# A nanobody against a rhodanese-related sulfurtransferase

Let's begin with our starting design, a nanobody of 122 residues modelled against a rhodanese-related sulfurtransferase from Desulfurobacteriaceae. Every structure and binding effect here comes from computation, and none from measurement.

The target sequence: MSIEILIENLKEAIKADKEKPLYGNVDLHRARELIKELGAFVLDVRPPEHVERENAEEIGIPGAVYIPYPELPENLDRLPKPKNHPILVGCKTGKLANRVAGFLEAMGYVNVYVLDGDIDNLIECHRAHTEG

The starting nanobody: QVQLAESGGGLVQAGGSLRLSCAASGRPLSDYSMGWFRQAPGKERDFVAGISRSGEYTYYADSVKGRFTITRDNYKNTLYLQMDSLKPEDTAVYYCKGRRPSTGTTRSYSVWGQGTLVTVSS

Here is the predicted structure of the unmutated complex.
């Protein structure tokens, strides 16, 4: 990727932030809307020691992928091809997820969101809905 | 379909060492992210250690860092957990887990071994 492309990606990401309250950090209610209504790609980036039960990919959230944060560079081919596909990044607190969101934006993704809080809350909502 | 079998558990005194093995059959371990988990009596199953598919990244729960070492021998198709400086709090049934990530056409799936008991006496 050339420096010129990177500069353009960063400009687009900063421009997109004007349309995103809290720089795309969303609560659980908004996260579930992004998944249900926009088909957001869910990216669980927790290191394994932060996964208490199941990761988002294991529980079967449609379109969800689990890539532990350190392994992200080796797994970029698992991300959506269209750069405008909405992506919801989650971890235990949102801190790692916000770092990953920045990496994705530098790569040209323009619809990146971060779950504010523990992605286990999203997983538990999915489990309760599908298990009864 | 991969099958996992743990061995090497037993009774050991505090301060001692054990090496757990997890033999895989049916598929190469190199296709899987691997991990060790443990379940103490009356408690939920907890993460202990993990190793990425490439083997390049290892992960440890804070309670075992510096004492436990996860390794993998792809030639023997076996995962290991070297447990040193064992404490009574390490008493648990230890489980091996393998996970293959989803692809565009294939669902992610996980497989567990049956467990091996480690008892650490004070």
């Amino acid at each position: 990727m050339s420096i010129e492309i990177l500069i353009e990606n960063l400009k687009e990401a900063i421009k997109a932030d004007k349309e995103k309250p809290l720089y795309g950090n969303v609560d659980l209610h908004r996260a579930r809307e992004l998944i249900k209504e926009l088909g957001a790609f869910v990216l669980d980036v927790r290191p394994p020691e932060h996964v208490e039960r199941e990761n988002a990919e294991e529980i079967g959230i449609p379109g969800a992928v689990y890539i532990p944060y350190p392994e992200l560079p080796e797994n970029l081919d698992r991300l959506p091809k269209p750069k405008n596909h909405p992506i919801l990044v989650g971890c235990k607190t949102g801190k790692l997820a916000n770092r990953v969101a920045g990496f994705l934006e530098a790569m040209g993704y323009v619809n990146v969101y971060v779950l504010d809080g523990d992605i286990d809350n999203l997983i538990e909502c999915h489990r309760a809905h599908t298990e009864g | 379909q991969v099958q996992l079998a743990e061995s090497g558990g037993g009774l050991v005194q505090a301060g001692g060492s054990l090496r757990l093995s997890c033999a895989a059959s049916g598929r190469p371990l190199s296709d899987y992210s691997m991990g060790w988990f443990r379940q103490a009596p009356g408690k939920e199953r907890d993460f202990v250690a993990g190793i990425s598919r490439s083997g390049e990244y290892t992960y440890y729960a804070d309670s075992v860092k510096g004492r436990f070492t996860i390794t993998r021998d792809n030639y023997k198709n076996t995962l290991y957990l070297q447990m040193d400086s064992l404490k009574p709090e390490d008493t648990a049934v230890y489980y091996c887990k393998g996970r293959r990530p989803s692809t565009g056409t294939t669902r992610s799936y996980s497989v567990w071994g049956q467990g091996t008991l480690v008892t650490v006496s004070s």

We number sequentially along each chain, without an antibody numbering scheme. The nanobody sits on a surface rich in glutamate. Its framework residue F47 rests against target P48 and E49. In CDR2, S52, Y57 and Y59 gather around target P70 and E71, with E56 near target E74. In CDR3, K97, R99, S102, S108 and S110 meet target E57 and E58, and this loop also reaches target Y66 and R78.

Each round makes one or more replacements in the best design so far, which we'll call the working design.

## CDR2 and CDR3 on the acidic face

Round one is Y59F, in CDR2. With it applied, predicted binding is greatly reduced. The tyrosine lies against target P48 and P70 and hydrogen-bonds to target E71. Phenylalanine keeps the ring and lacks only the hydroxyl, yet the model can no longer place the nanobody reliably. We can infer that the hydrogen bond helps anchor this loop.

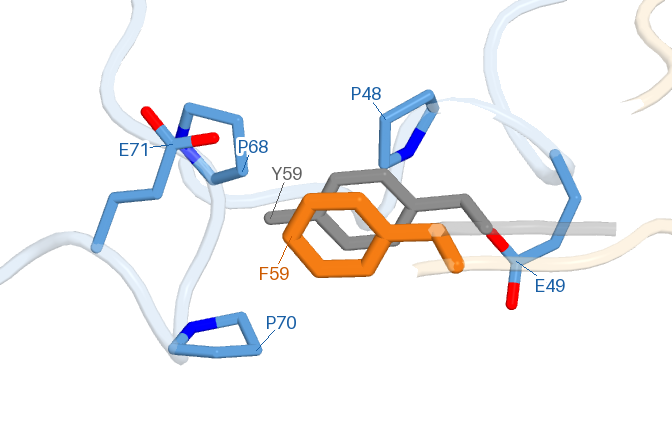
Y59F beside target P48, E49, P68, P70 and E71, with the old side chain gray, the new one orange and target residues blue. Dashes in these pictures mark polar contacts in a single prediction; a bond that most other predictions lack is treated as absent in the text.

Round two pairs S52P in CDR2 with P101G in CDR3, a combination predicted to impair binding. Proline at 52 leans on target E71 as serine does, and position 101 only grazes target E57 and R78 either way, so the contacts offer no explanation. Both replacements alter backbone flexibility, which might matter, but we can't separate them.

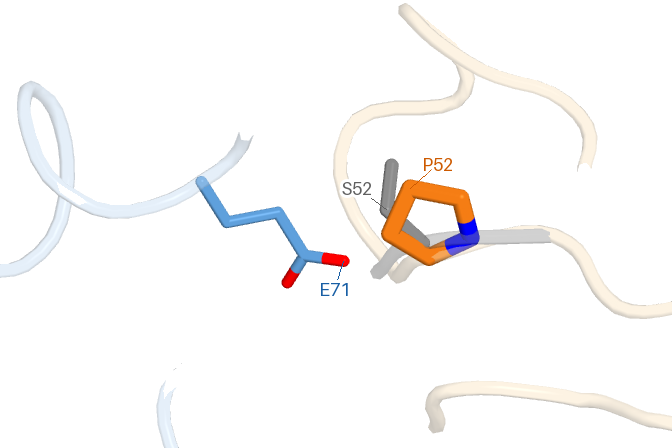
S52P next to target E71.

Round three combines R53K, Y59I and R99G. For this variant, predicted affinity falls steeply relative to the working design. No dependable pose emerges. Binder R53 has little more than a brush with target N75 to lose. Isoleucine, however, removes the ring and hydroxyl at 59, while glycine removes the arginine that pairs with target E57 and lies against E58 and Y66. This round can't apportion the blame.

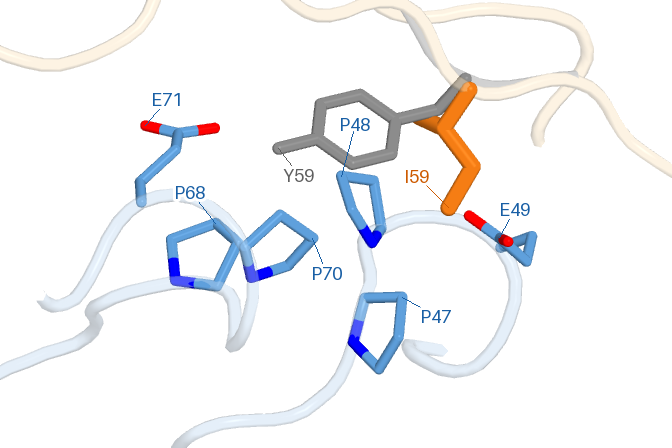
Y59I laid onto the earlier design's pose, with target P47, P48, E49, P68, P70 and E71.

With Y59F, R99K and S102E applied in round four, modelled binding is much reduced. Again the placement is uncertain. Binder S102 hydrogen-bonds to target E57 and R78, and a glutamate there could repel E57, while lysine keeps the charge at 99. But Y59F does comparable damage alone, so we learn little about its companions.

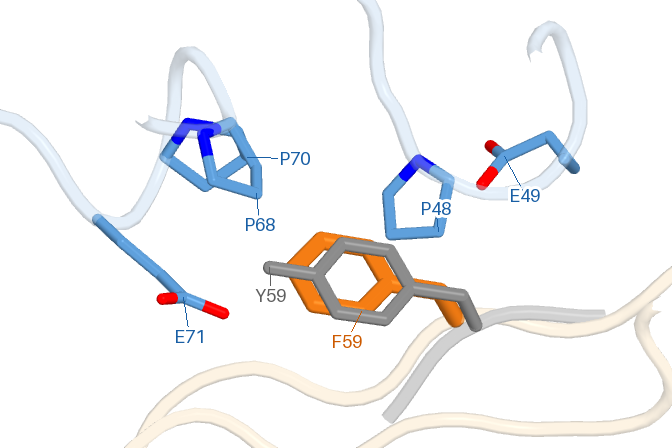
Y59F among target P48, E49, P68, P70 and E71.

Round five brings L29F in CDR1, with S54N and E56K in CDR2. Together they are predicted to improve binding. Position 29 has no lasting target contact before or after, and 54 only skims target E74. At 56, a glutamate facing the like charge of E74 becomes a lysine that forms a salt bridge with it. Turning repulsion into attraction is the likeliest explanation, though it isn't tested alone. Binder S52 loosens its contact with target E71, and all three replacements enter the working design.

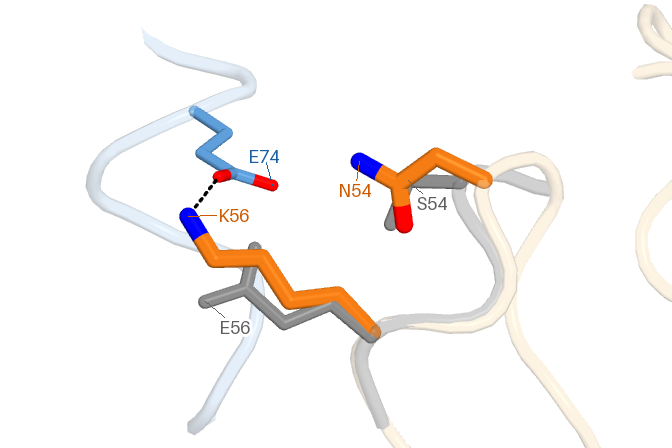
E56K and S54N near target E74.

## CDR3 around target E57 and E58

Round six makes R99Q and R107P, and predicted affinity rises relative to the working design. Position 99 gives up its salt bridge to target E57 and its packing against E58 and Y66, and hydrogen-bonds to target N55 instead. Position 107 makes no steady contact as either residue, although proline might stiffen the loop. We can't say which replacement helps, but that salt bridge appears dispensable. We carry both forward.

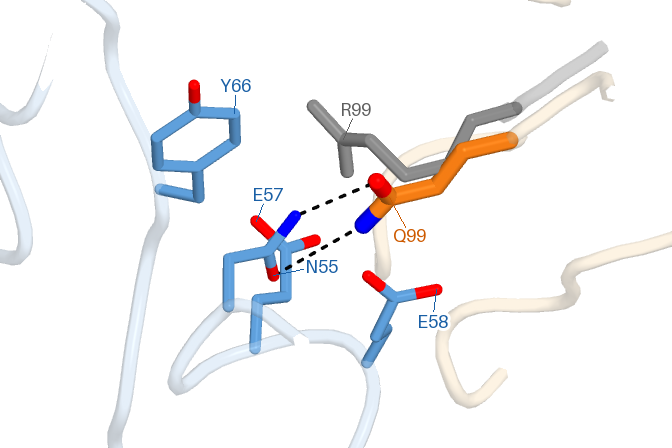
R99Q with target N55, E57, E58 and Y66.

With S108K applied in round seven, computed binding is reduced. The small serine fits against target E57, whereas the lysine only brushes E58. Nearby, binder P101 settles against target R78, and binder S102 loses its backbone hydrogen bond to that arginine. A long side chain seems to disturb the loop's fit, even with a charge that complements the surface.

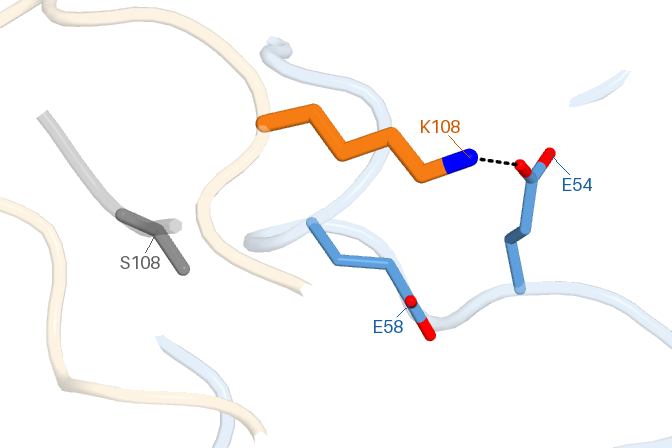
S108K near target E54 and E58, with the old binder laid onto the new pose.

## The patch at target P70, E71 and E74

Round eight is Y57K, in CDR2, and it is expected to impair binding. The tyrosine spreads across target P70, E71 and E74. Lysine keeps P70 and E71 but lets go of E74, and although binder S52 regains its packing on E71, the salt bridge from binder K56 to E74 disappears. So the broad ring may both cover this patch and help position its neighbor.

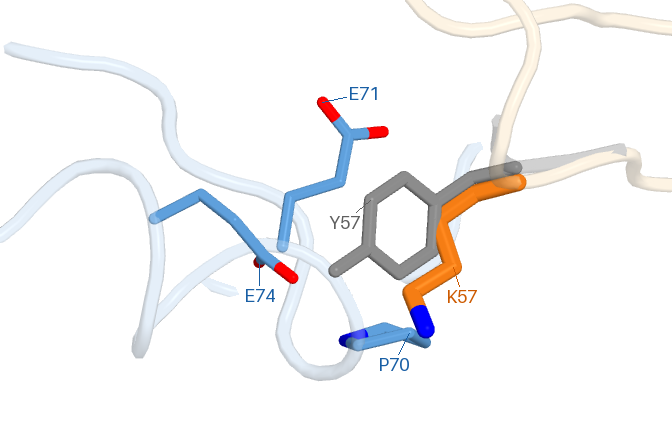
Y57K against target P70, E71 and E74.

## From target E58 across the interface

For the K97Y variant of round nine, in CDR3, predicted affinity drops sharply. The lysine forms a salt bridge with target E58, and with tyrosine in its place the model finds no convincing pose. Losing the charge, adding a bulky ring, or both could be responsible.

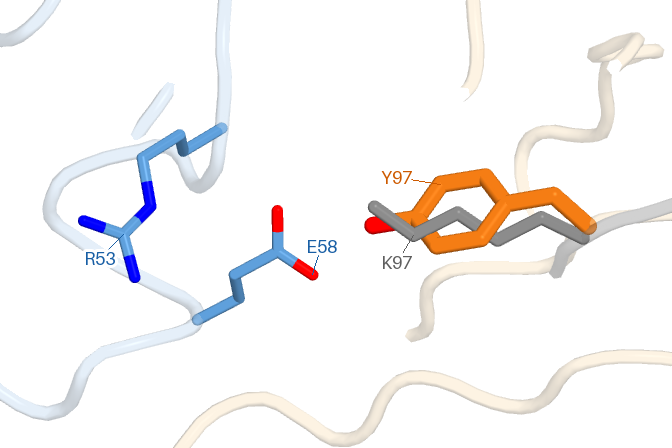
K97Y laid onto the earlier design's pose, near target R53 and E58.

With Q99H applied in round ten, modelled binding is roughly maintained. Histidine exchanges glutamine's hydrogen bond to target N55 for one to E57 and rests against E58, as binder S110 now does too. The trade looks about even, and the working design keeps glutamine.

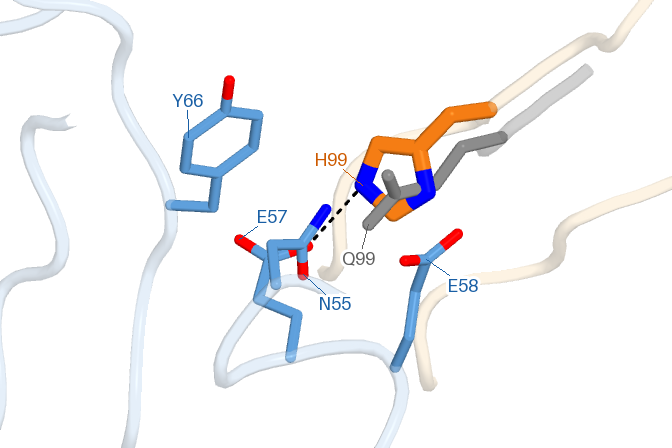
Q99H with target N55, E57, E58 and Y66.

Round eleven combines S52D and R53E in CDR2 with S108D in CDR3, a set predicted to impair binding severely. Beforehand, binder S52 and R53 lie at the fringe of target E71 and N75, and S108 sits against target E57. Afterward, there is no pose we can trust. Each replacement adds negative charge near an acidic surface, so repulsion is a reasonable inference, though we can't single out a position.

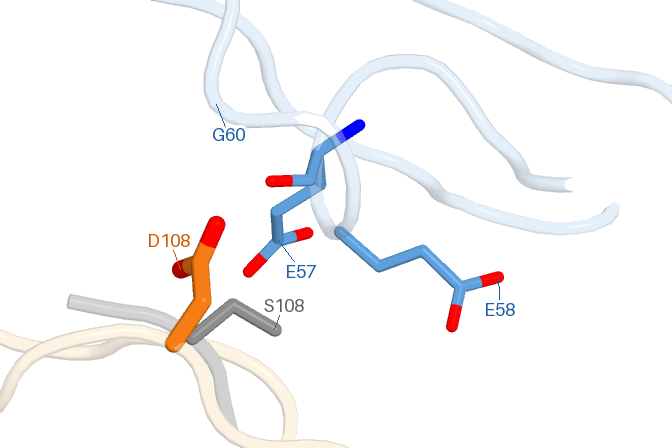
S108D laid onto the earlier design's pose, near target E57, E58 and G60.

For S110G, in round twelve, predicted affinity falls relative to the working design. This CDR3 serine hydrogen-bonds to target E58, while glycine has no stable contact with the target. The small hydroxyl appears to earn its place, and glycine may also loosen the backbone.

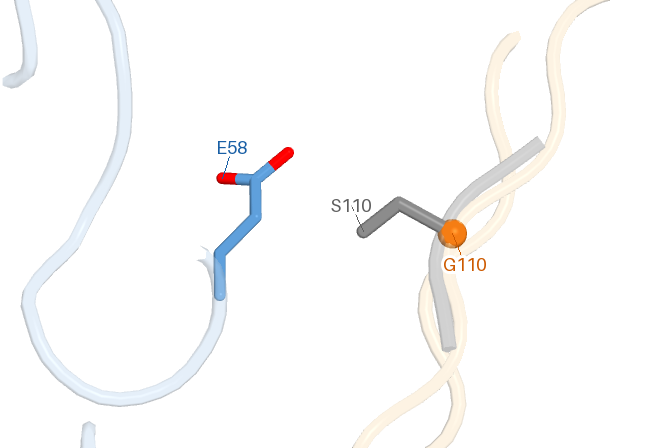
S110G beside target E58.

With Y59I applied by itself in round thirteen, computed binding is far weaker. The model loses track of where the nanobody sits. Isoleucine is hydrophobic, but it can neither present a flat ring to target P48 and P70 nor hydrogen-bond to E71. Like phenylalanine, it lacks the hydroxyl, which strengthens the case for that bond. This replacement could also account for round three on its own.

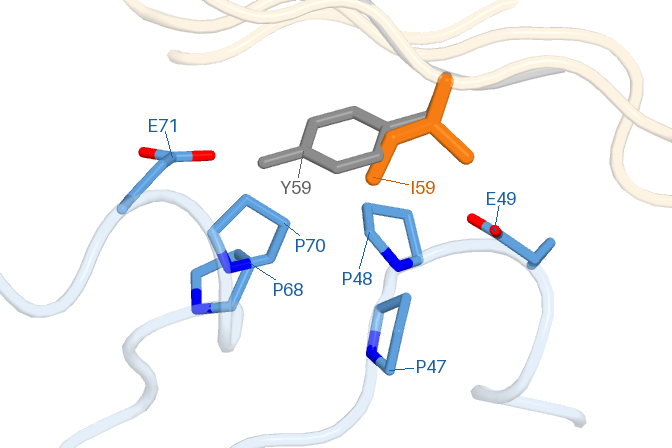
Y59I alone, laid onto the earlier design's pose with target P47, P48, E49, P68, P70 and E71.

## CDR3 beside target Y66

Round fourteen is Q99F, which is predicted to improve binding. Glutamine's hydrogen bond to target N55 gives way to a ring nestled against target N55, E57, E58 and Y66, and binder S108 gains a hydrogen bond to the backbone of E57. Why would a nonpolar residue suit these acidic surroundings? Glutamates have carbon stems to pack against, and Y66 offers an aromatic surface. Histidine, which does not pack against Y66, brings no gain, and arginine reaches Y66 but must bring a charge into the interface. Broad, uncharged packing seems preferred, and F99 joins the working design.

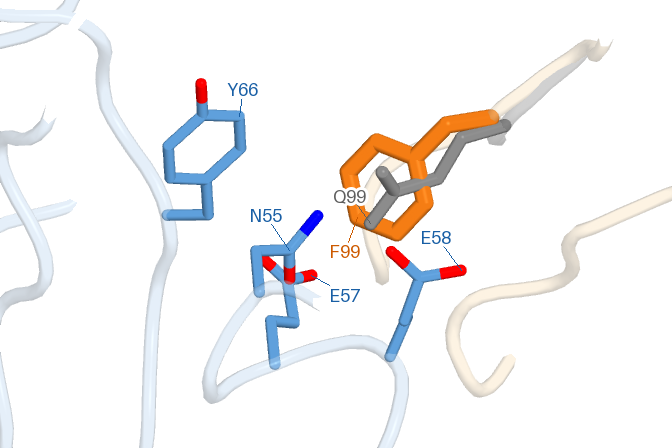
Q99F among target N55, E57, E58 and Y66.

For the P101N variant of round fifteen, predicted affinity stays about level. Proline scarcely meets target E57 and R78. Asparagine packs against both and hydrogen-bonds to E57 and to the backbone of target Y66. Those added contacts don't explain the flat result; perhaps they are offset by lost rigidity or by stripping water from polar groups. We keep the proline.

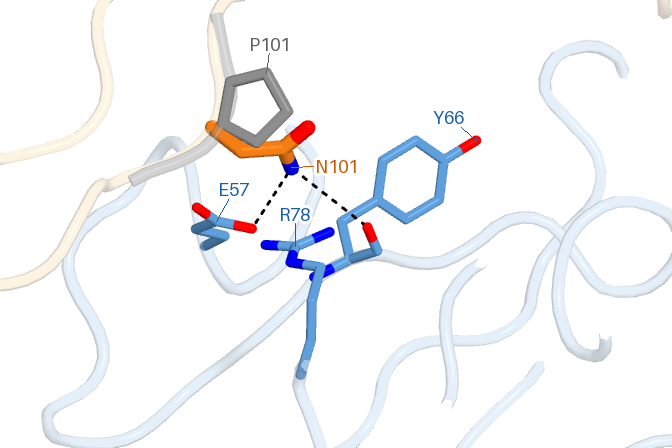
P101N with target E57, Y66 and R78.

## What this target wants

The best design overall is the one from round fourteen, carrying L29F, S54N, E56K, R99F and R107P relative to the start. Its predicted binding is far better than the starting design's, and its interface is modelled with confidence.

Its sequence: QVQLAESGGGLVQAGGSLRLSCAASGRPFSDYSMGWFRQAPGKERDFVAGISRNGKYTYYADSVKGRFTITRDNYKNTLYLQMDSLKPEDTAVYYCKGFRPSTGTTPSYSVWGQGTLVTVSS

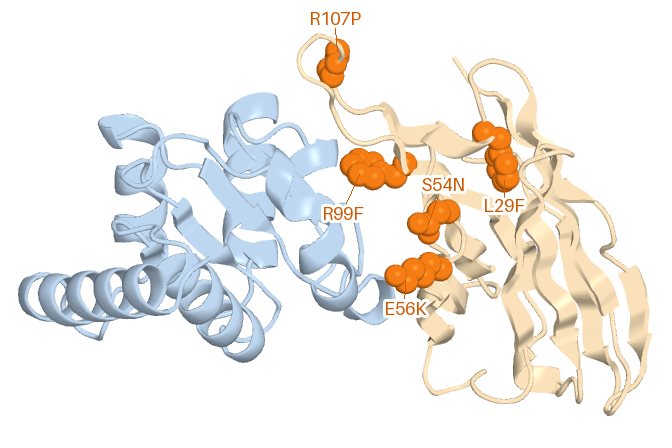
The whole final complex, with the target pale blue, the binder pale orange and side chains that differ from the start as orange spheres.

So what do the predictions favor? In CDR2, they favor tyrosine at 59, with its ring on target P48 and P70 and its hydroxyl on E71, and another tyrosine at 57 covering target P70, E71 and E74. They favor lysines placed to make salt bridges: binder K97 to target E58 and, on evidence from a combined round, binder K56 to target E74.

In CDR3, they favor phenylalanine at 99 against target Y66 and its neighbors, with small hydrogen-bonding serines at 108 and 110 meeting target E57 and E58. Binder S102 on target E57 and framework F47 on target P48 and E49 complete the interface, though neither is tested alone.

The predictions argue against losing the hydroxyl at 59 or 110, giving up K97, or introducing several acidic residues near this face. They also argue against adding lysine simply because the target is acidic: at binder positions 57 and 108, fit appears to matter more than charge.